Designing a nanobody against a putative quinol monooxygenase, one swap at a time

The surface covered by this binder is a greasy patch with a polar, partly charged rim. It is built from helices, the strand beside them and a nearby loop. The target is a putative quinol monooxygenase from Oxalobacteraceae, and the binder is a nanobody, a single antibody domain that grips mainly with three loops, CDR1, CDR2 and CDR3. Every structure here, and every gain, loss or absence of change, is a computed estimate, not a measurement.

Target sequence: MQELIVIATLSAKPGHEAVIKAAVERIVPPTRAEDGCTRYDPHIDLEHPGRYVIVEAWRDAEAHQRHLATPHFLELVKTIDGLADIQILKLNQLL
Starting nanobody sequence: EVQLVESGGGVVQPGGSLRLSCVASRIISNLDMMAWYRQTPGNQRDWLATIVLEDITMYADSVKGRFTVSRDNAKNTVYLQMNSLRPEDTALYYCRDYFNGYWGQGTLVTVSS

A model of the two together, with the target as the first chain:
Amino acid sequence: MQELIVIATLSAKPGHEAVIKAAVERIVPPTRAEDGCTRYDPHIDLEHPGRYVIVEAWRDAEAHQRHLATPHFLELVKTIDGLADIQILKLNQLL
Amino acid sequence: EVQLVESGGGVVQPGGSLRLSCVASRIISNLDMMAWYRQTPGNQRDWLATIVLEDITMYADSVKGRFTVSRDNAKNTVYLQMNSLRPEDTALYYCRDYFNGYWGQGTLVTVSS
Repeated sequence: MQELIVIATLSAKPGHEAVIKAAVERIVPPTRAEDGCTRYDPHIDLEHPGRYVIVEAWRDAEAHQRHLATPHFLELVKTIDGLADIQILKLNQLL
Repeated sequence: EVQLVESGGGVVQPGGSLRLSCVASRIISNLDMMAWYRQTPGNQRDWLATIVLEDITMYADSVKGRFTVSRDNAKNTVYLQMNSLRPEDTALYYCRDYFNGYWGQGTLVTVSS
């Protein structure tokens, strides 16, 4: 069965870039330790300061859903609310 | 594209109750995280409640104990049960598909004596 690929984009509102960057950095170690997380790699968009992109791979959709219920994910949501937008793209690898 | 349609707004007396609904269109979307906001004229949208997955909920202090968010995944619908309504709850109420950044058009709630 194919892994679930997730692209998460966090777009900080002006003036909040550093707070959002720190929040992204904080979530990485506990997320990488989750059962079913096979990849969790944050990136900075070279063309848009304050846009952070996380490339994720999960064993299956249930593993990603369990991630959404973790304390570290819910803390990220509380931290970024009002300061950034988040968008999630769920993908199957094509080739 | 995902479309969100709110309904259930109306005029109610102080102390009354309303149930708002937010129906997602037939477009397949990530409905794992849905939220309710409200807005009065000239102000930013205020966050009220969030539901994650089936039953993980969070509430703003201003509505905790009076409002309950819930969902019916078979109907692609999120609900906001509003009890003990006050005149300051008068606002345009929006649901949000948090992960896709999509907003509904809003449903008006008026609480007046």

Both chains are numbered sequentially, so the nanobody's numbers do not follow an antibody scheme. On the target, L68, A69, F73, L74 and V77 from the helices and I86 and I88 from the strands make up the greasy part. H64, Q65, K78, D81, D85 and K90 add polarity and charge.

In the starting model, CDR1 placed D32 against L68 and in a salt bridge with K90, while M33 met V77. CDR2 set V52 on L68, L53 on Q65, I56 on A69 and M58 on K78. In CDR3, R96 paired with D85, Y98 lay on V77 and I86, and F99 reached L68, F73 and I88. Each trial below changed the best design so far and was compared with it.

Trial 1. The swap was I56L, in CDR2. Predicted affinity stayed about the same, so the starting design remained the best. Both the old isoleucine and the new leucine rested on the target's A69, and the binder's R96 gained a salt bridge with D81. The two side chains are equally greasy and similar in size, which probably explains the small effect.

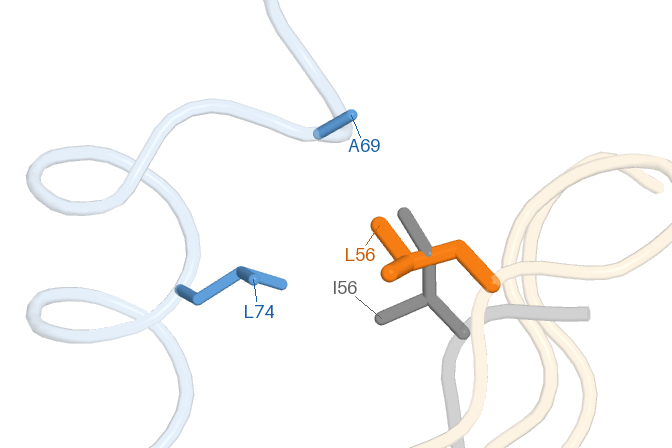
Close-up of I56L, with the old side chain in gray, the new one in orange and the target's A69 and L74 in blue. Throughout, dashed lines are the polar contacts of just the one model drawn; the description keeps to bonds found in a majority of the models.

Trial 2. The swap was Y98F, in CDR3. It performed on a par with the best design so far in silico, and the starting design was kept. Y98 had lain against V77 and I86; F98 held both and added I80, while R96 again gained a salt bridge with D81. The aromatic ring seems to matter more here than the tyrosine's hydroxyl, which had no hydrogen bond to the target in the model.

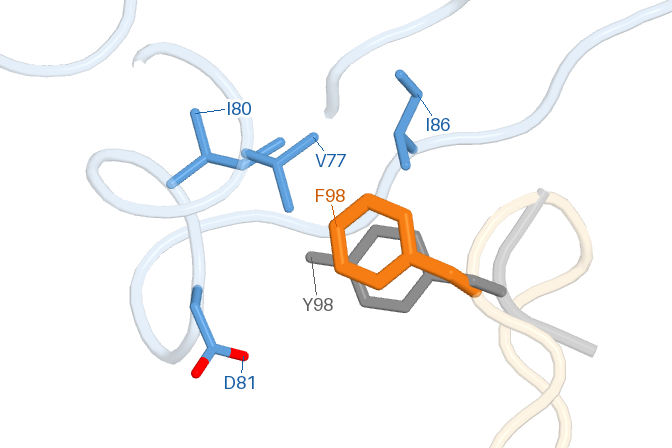
Close-up of Y98F beside the target's V77, I80, D81 and I86.

Trial 3. The swaps were I56L in CDR2 plus Y98D and N100K in CDR3. Predicted affinity decreased sharply, and the starting design stayed in place. Y98 had covered V77 and I86, and N100 had only grazed Q87 and I88; the variant's own contacts could not be modelled dependably. I56L had been neutral alone, so suspicion falls on the other two or on the combination. An acid facing greasy V77 and I86 is a plausible problem, but nothing here isolates it.

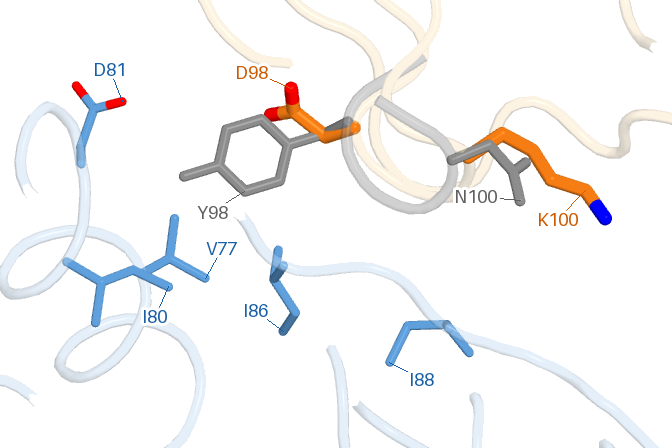
Close-up of Y98D and N100K, laid onto the earlier design's pose, near the target's V77, I80, D81, I86 and I88.

Trial 4. The swap was V52M, in CDR2. It underperformed by a wide margin in silico, and the starting design was retained. V52 had sat on the target's L68, but no reliable placement emerged for M52. Methionine is also greasy, so its longer, unbranched shape may have been the trouble.

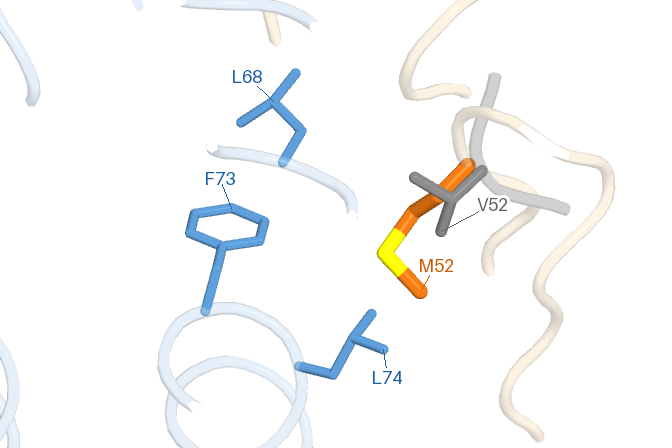
Close-up of V52M facing the target's L68, F73 and L74.

Trial 5. The swap was R96L, in CDR3. Predicted affinity was essentially unchanged, and the starting design held its place. R96 had formed a salt bridge with the target's D85, whereas L96 had no lasting contact with the target. Losing a charge pair at so little predicted cost suggests that this one contributed little, perhaps because it lay at the polar rim.

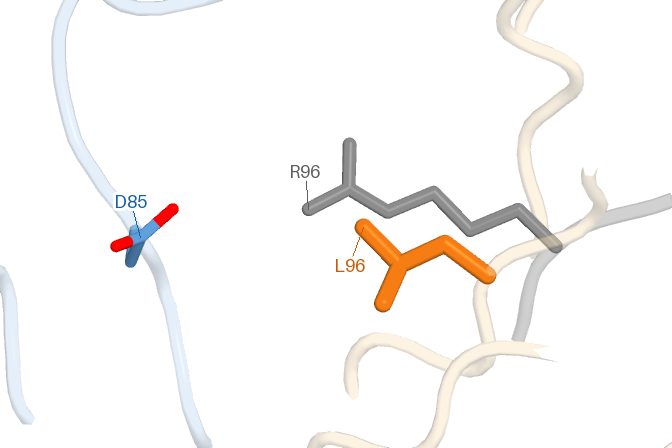
Close-up of R96L and the target's D85.

Trial 6. The swaps were I56R and M58F in CDR2 plus F99W in CDR3. The trio fell far behind the best design so far in silico, so the starting design was carried on. Before the change, I56 met A69, M58 met K78, and F99 covered L68, F73 and I88, with a backbone-to-backbone hydrogen bond to I88. The new contacts could not be resolved. Arginine brings charge to a greasy spot and tryptophan is bulkier than phenylalanine, but the blame cannot be divided.

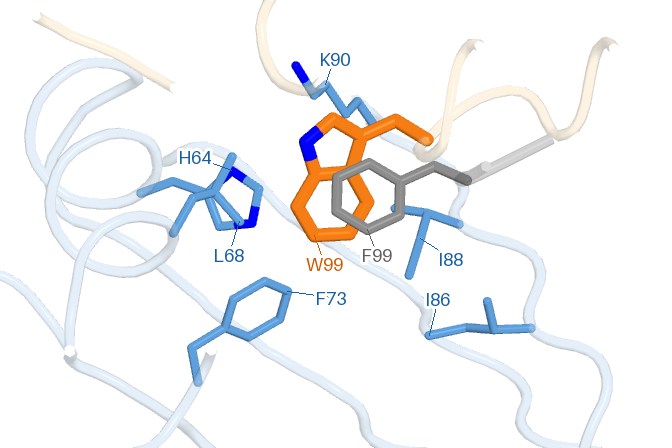
Close-up of F99W among the target's H64, L68, F73, I86, I88 and K90.

Trial 7. The swaps were I28T in CDR1, V52I in CDR2 and N100G in CDR3. Predicted affinity increased, and this variant became the best design so far. Position 28 had no lasting contact before or after. I52 stayed on L68, as V52 had, and G100 still grazed Q87. Elsewhere, I56 gained L74 and Y98 let go of V77. Isoleucine is slightly larger than valine and just as greasy, which suits L68, but the three swaps arrived together and none can claim the gain.

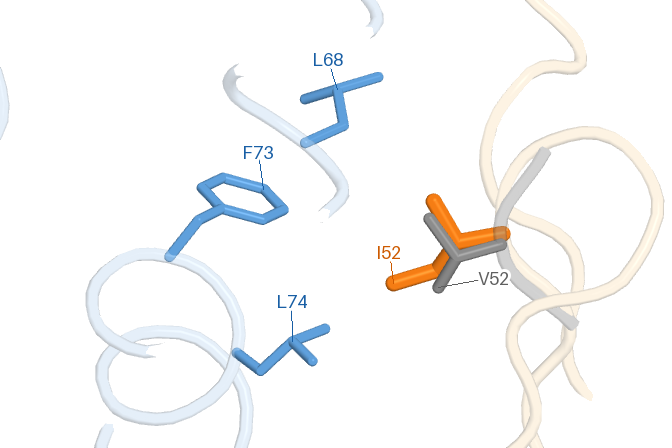
Close-up of V52I with the target's L68, F73 and L74.

Trial 8. The swaps were D32N in CDR1, I56K in CDR2 and R96G in CDR3. Predicted affinity dropped heavily, and the trial 7 design was kept. D32 had touched L68 and paired with K90, I56 had rested on A69 and L74, and R96 had paired with D85. None of the replacements could be placed with confidence. The set removed two charged partners and put a lysine against greasy residues; any of these changes might have hurt, and the trial cannot separate them.

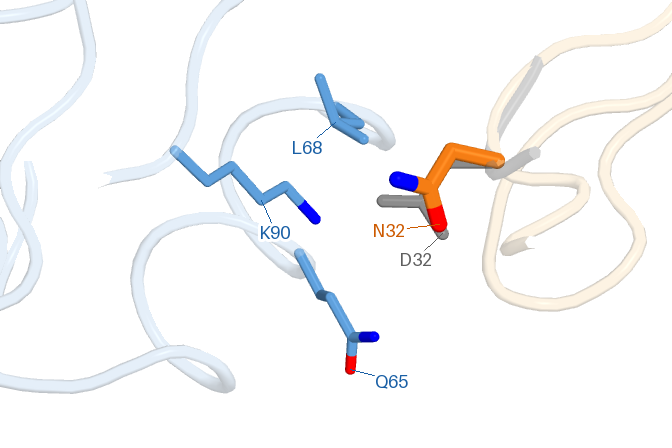
Close-up of D32N, laid onto the earlier design's pose, by the target's Q65, L68 and K90.

Trial 9. The swap was M58F, in CDR2. It underperformed the best design so far in silico, by a clear but not extreme margin, and the trial 7 design went forward. M58 had spanned V77 and K78; F58 touched L74 instead. The stiffer ring probably could not follow the surface as the flexible methionine did.

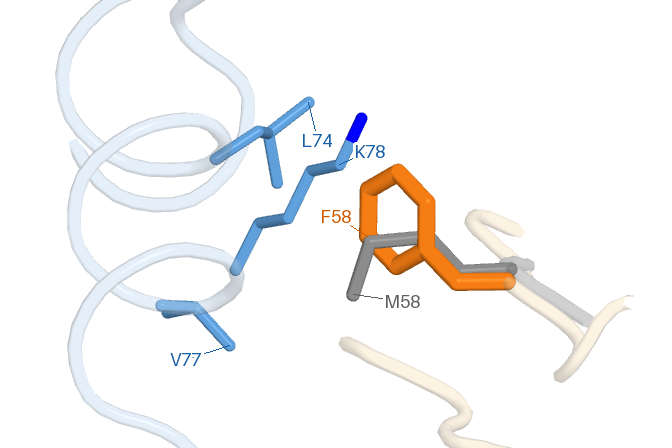
Close-up of M58F near the target's L74, V77 and K78.

Trial 10. The swap was I56Y, in CDR2. Predicted affinity decreased by a large amount, and the trial 7 design still led. I56 had covered both A69 and L74, while Y56 kept only A69. A larger ring with a polar hydroxyl seems a poor substitute for a compact, greasy side chain here.

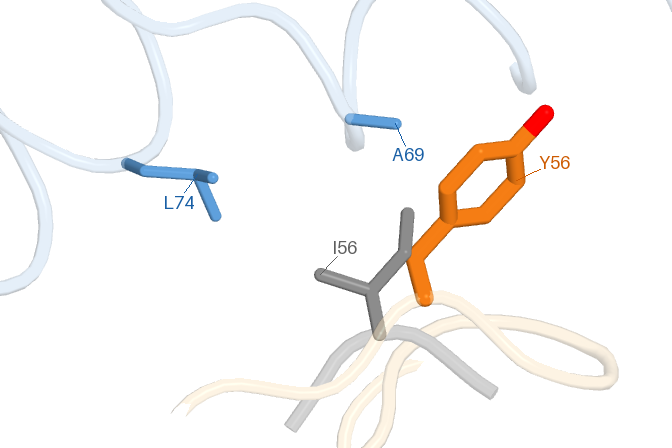
Close-up of I56Y against the target's A69 and L74.

Trial 11. The swap was M33L, in CDR1. It outperformed the best design so far in silico and took its place. M33 had touched F73 and V77, and L33 kept only F73, but the whole binder shifted in the model. Y98 gained a backbone-to-backbone hydrogen bond with I88 as F99 lost its own, and F99 exchanged F73 for H64 and K90. The benefit may come from this resettling, since L33 itself made fewer contacts.

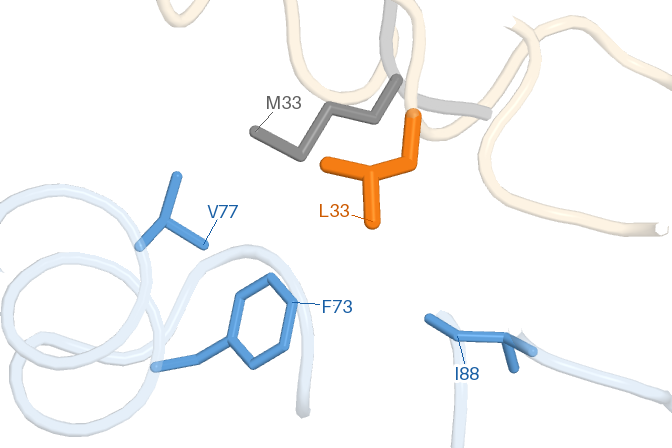
Close-up of M33L with the target's F73, V77 and I88.

Trial 12. The swap was T50I, in CDR2. Predicted affinity fell steeply, and the trial 11 design was retained. T50 had made a hydrogen bond to the target's D81, but I50 merely brushed V77. The shift seen in trial 11 partly reversed: F99 regained F73 and its backbone bond with I88, while Y98 lost its bond there. F99 also left H64, and L53 left L68. Isoleucine's side chain cannot hydrogen bond, which probably left D81 poorly served.

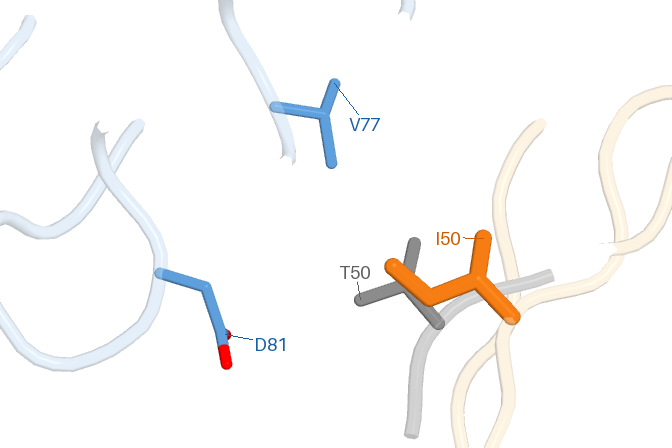
Close-up of T50I beside the target's V77 and D81.

Trial 13. The swap was T50D, again in CDR2. It trailed far behind the best design so far in silico, so the trial 11 design stayed. The hydrogen bond from T50 to D81 was the contact at stake, and the variant's own pose was too uncertain to read. Aspartate is polar, but it carries the same negative charge as D81, so repulsion is the likely reason.

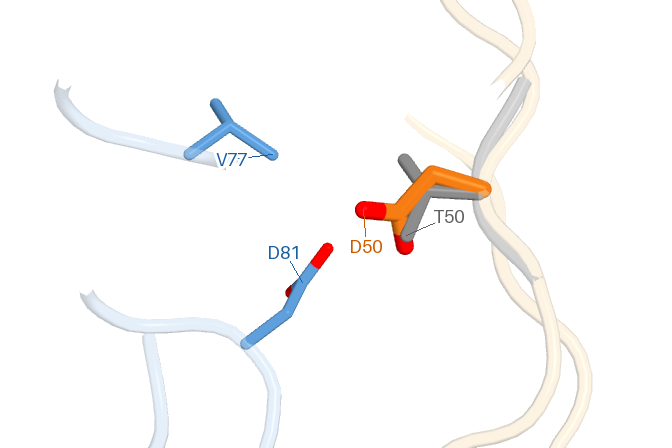
Close-up of T50D, laid onto the earlier design's pose, near the target's V77 and D81.

Trial 14. The swap was M58E, in CDR2. Predicted affinity was much reduced, and the trial 11 design remained the best. M58 had covered L74, V77 and K78. E58 kept L74 and K78 and even formed a salt bridge with K78, but it lost V77, and G100 lost a backbone-to-backbone hydrogen bond with I88. Placing a charge beside greasy L74 and V77 probably cost more than the new pair returned.

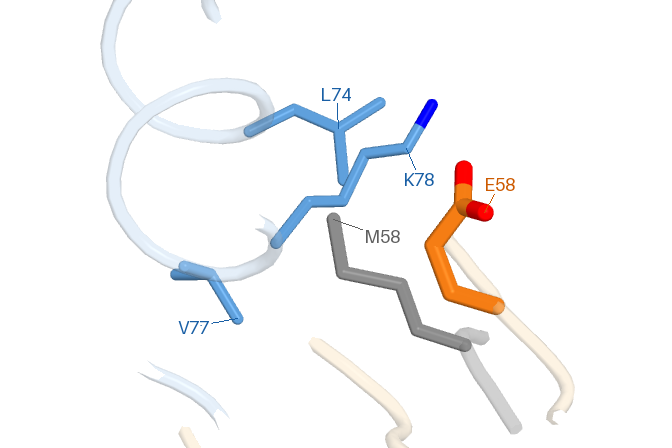
Close-up of M58E among the target's L74, V77 and K78.

Trial 15. The swap was F99R, in CDR3. It did far worse than the best design so far in silico, and the trial 11 design was kept. F99 had touched H64, L68, I88 and K90; R99 could not be positioned reliably. Arginine gives up the greasy ring and brings a positive charge towards K90, which is also positive.

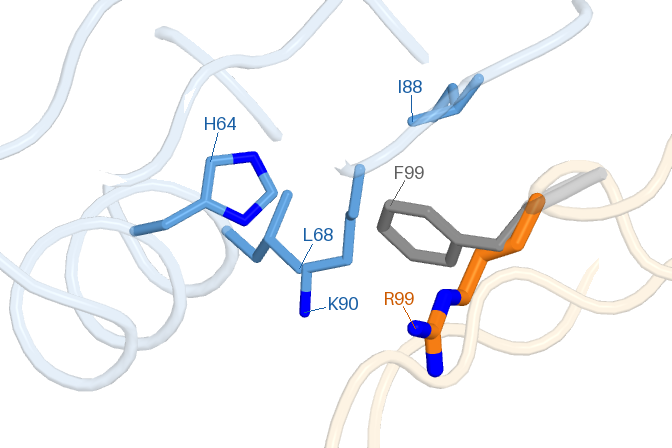
Close-up of F99R facing the target's H64, L68, I88 and K90.

Trial 16. The swaps were D32Y in CDR1, I56W in CDR2 and F99I in CDR3. Predicted affinity decreased greatly, and the trial 11 design continued as the best. D32 had by then formed a hydrogen bond to Q65, I56 had covered A69 and L74, and F99 had spanned H64, L68, I88 and K90. The new arrangement was unclear. The bulk of tryptophan at 56 and the loss of the ring at 99 are both plausible causes, but neither was tested alone.

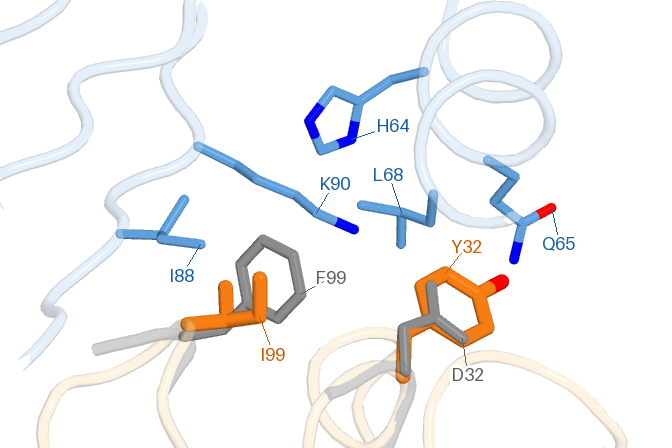
Close-up of F99I and D32Y, laid onto the earlier design's pose, with the target's H64, Q65, L68, I88 and K90.

Trial 17. The swaps were T50I and L53I in CDR2 plus Y98T in CDR3. The variant was greatly outperformed in silico by the best design so far, which was still that of trial 11. T50 had bonded to D81, L53 had covered Q65, L68 and A69, and Y98 had met I86 and bonded to I88 through its backbone. No trustworthy new contacts could be read. T50I alone had already caused a large predicted loss, so L53I and Y98T cannot be judged.

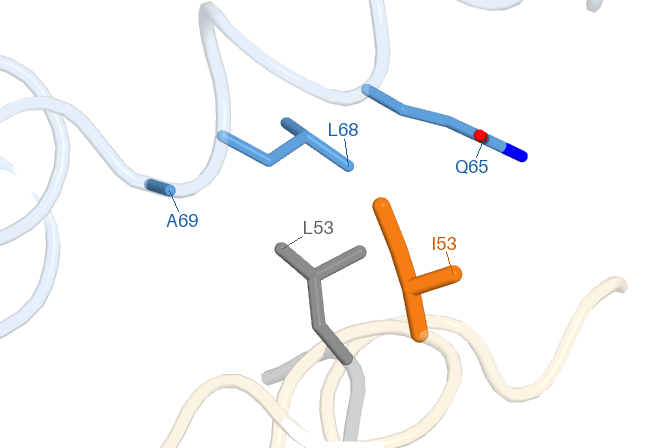
Close-up of L53I by the target's Q65, L68 and A69.

Trial 18. The swap was F99Y, in CDR3. Predicted affinity increased, and this variant became the best design so far. Y99 kept all of F99's neighbors, H64, L68, I88 and K90, and added a hydrogen bond to H64. The likely reason is simple: tyrosine keeps the aromatic ring and adds a hydroxyl where the target offers a polar partner.

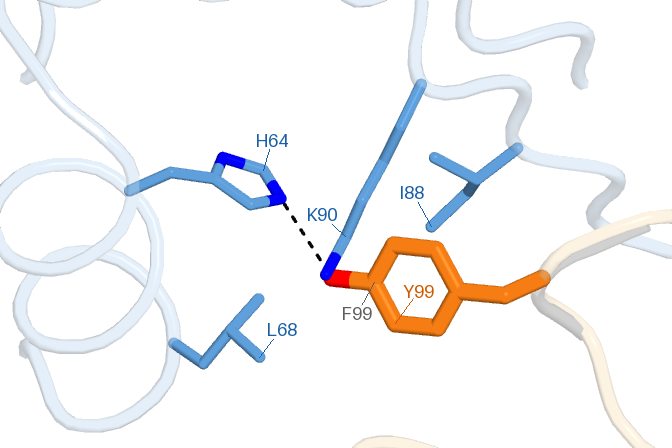
Close-up of F99Y with the target's H64, L68, I88 and K90.

Trial 19. The swap was L53F, in CDR2. It underperformed in silico by a plain margin, and the trial 18 design was kept. L53 had touched Q65, L68 and A69; F53 lost Q65. Other contacts went too: L33 with F73, I52 with L68 and M58 with L74. The larger ring may have disturbed the fit of its neighbors.

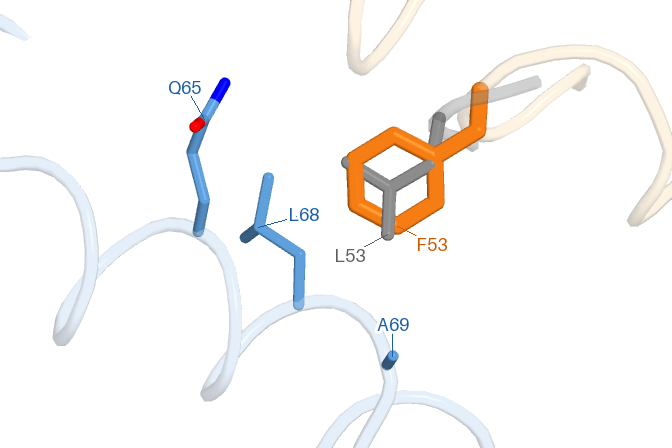
Close-up of L53F near the target's Q65, L68 and A69.

The best design overall was therefore that of trial 18. It carries I28T, M33L, V52I, F99Y and N100G, and its predicted affinity is far higher than that of the starting design.

Final nanobody sequence: EVQLVESGGGVVQPGGSLRLSCVASRITSNLDLMAWYRQTPGNQRDWLATIILEDITMYADSVKGRFTVSRDNAKNTVYLQMNSLRPEDTALYYCRDYYGGYWGQGTLVTVSS

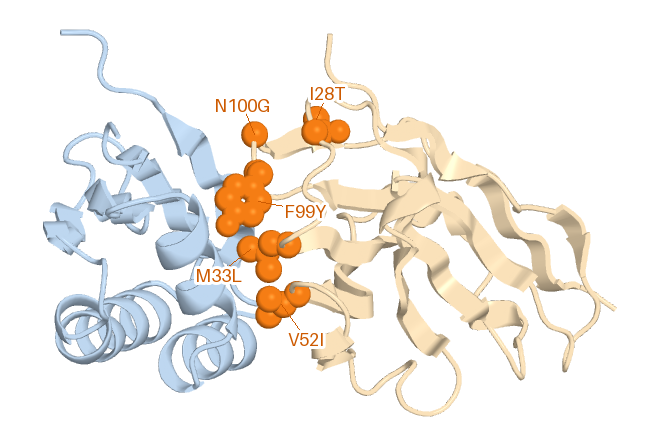
The whole final complex, with the target in pale blue, the binder in pale orange and the side chains that differ from the start as orange spheres.

What does this target want from a binder? The predictions favor an aromatic side chain at 99, set among H64, L68, I88 and K90. Tyrosine beat phenylalanine there, and arginine did badly; tryptophan and isoleucine appeared only in mixed sets that failed.

In CDR2, they favor compact, greasy side chains. At 56, isoleucine and leucine were about equal against A69, while tyrosine was far worse. Position 52 suits valine or isoleucine on L68, though isoleucine's benefit was never isolated, and methionine did badly. Leucine at 53 was better than phenylalanine. At 58, flexible methionine beat phenylalanine and, by more, glutamate. In CDR1, leucine at 33 was preferred to methionine.

Threonine at 50 is worth keeping. Both isoleucine and aspartate there were predicted to be very costly, although the threonine's bond to D81 does not appear in the final model. Position 98 accepted tyrosine or phenylalanine in the starting design. Position 96 looks tolerant, since leucine matched arginine there despite losing the salt bridge. The roles of D32, T28 and G100 remain open, because they were changed only alongside other residues.

What the predictions advise against is charge pressed onto the greasy patch, even when it can find an opposite partner, a second acid near D81, and bulky rings in CDR2 where smaller or more flexible side chains already fit.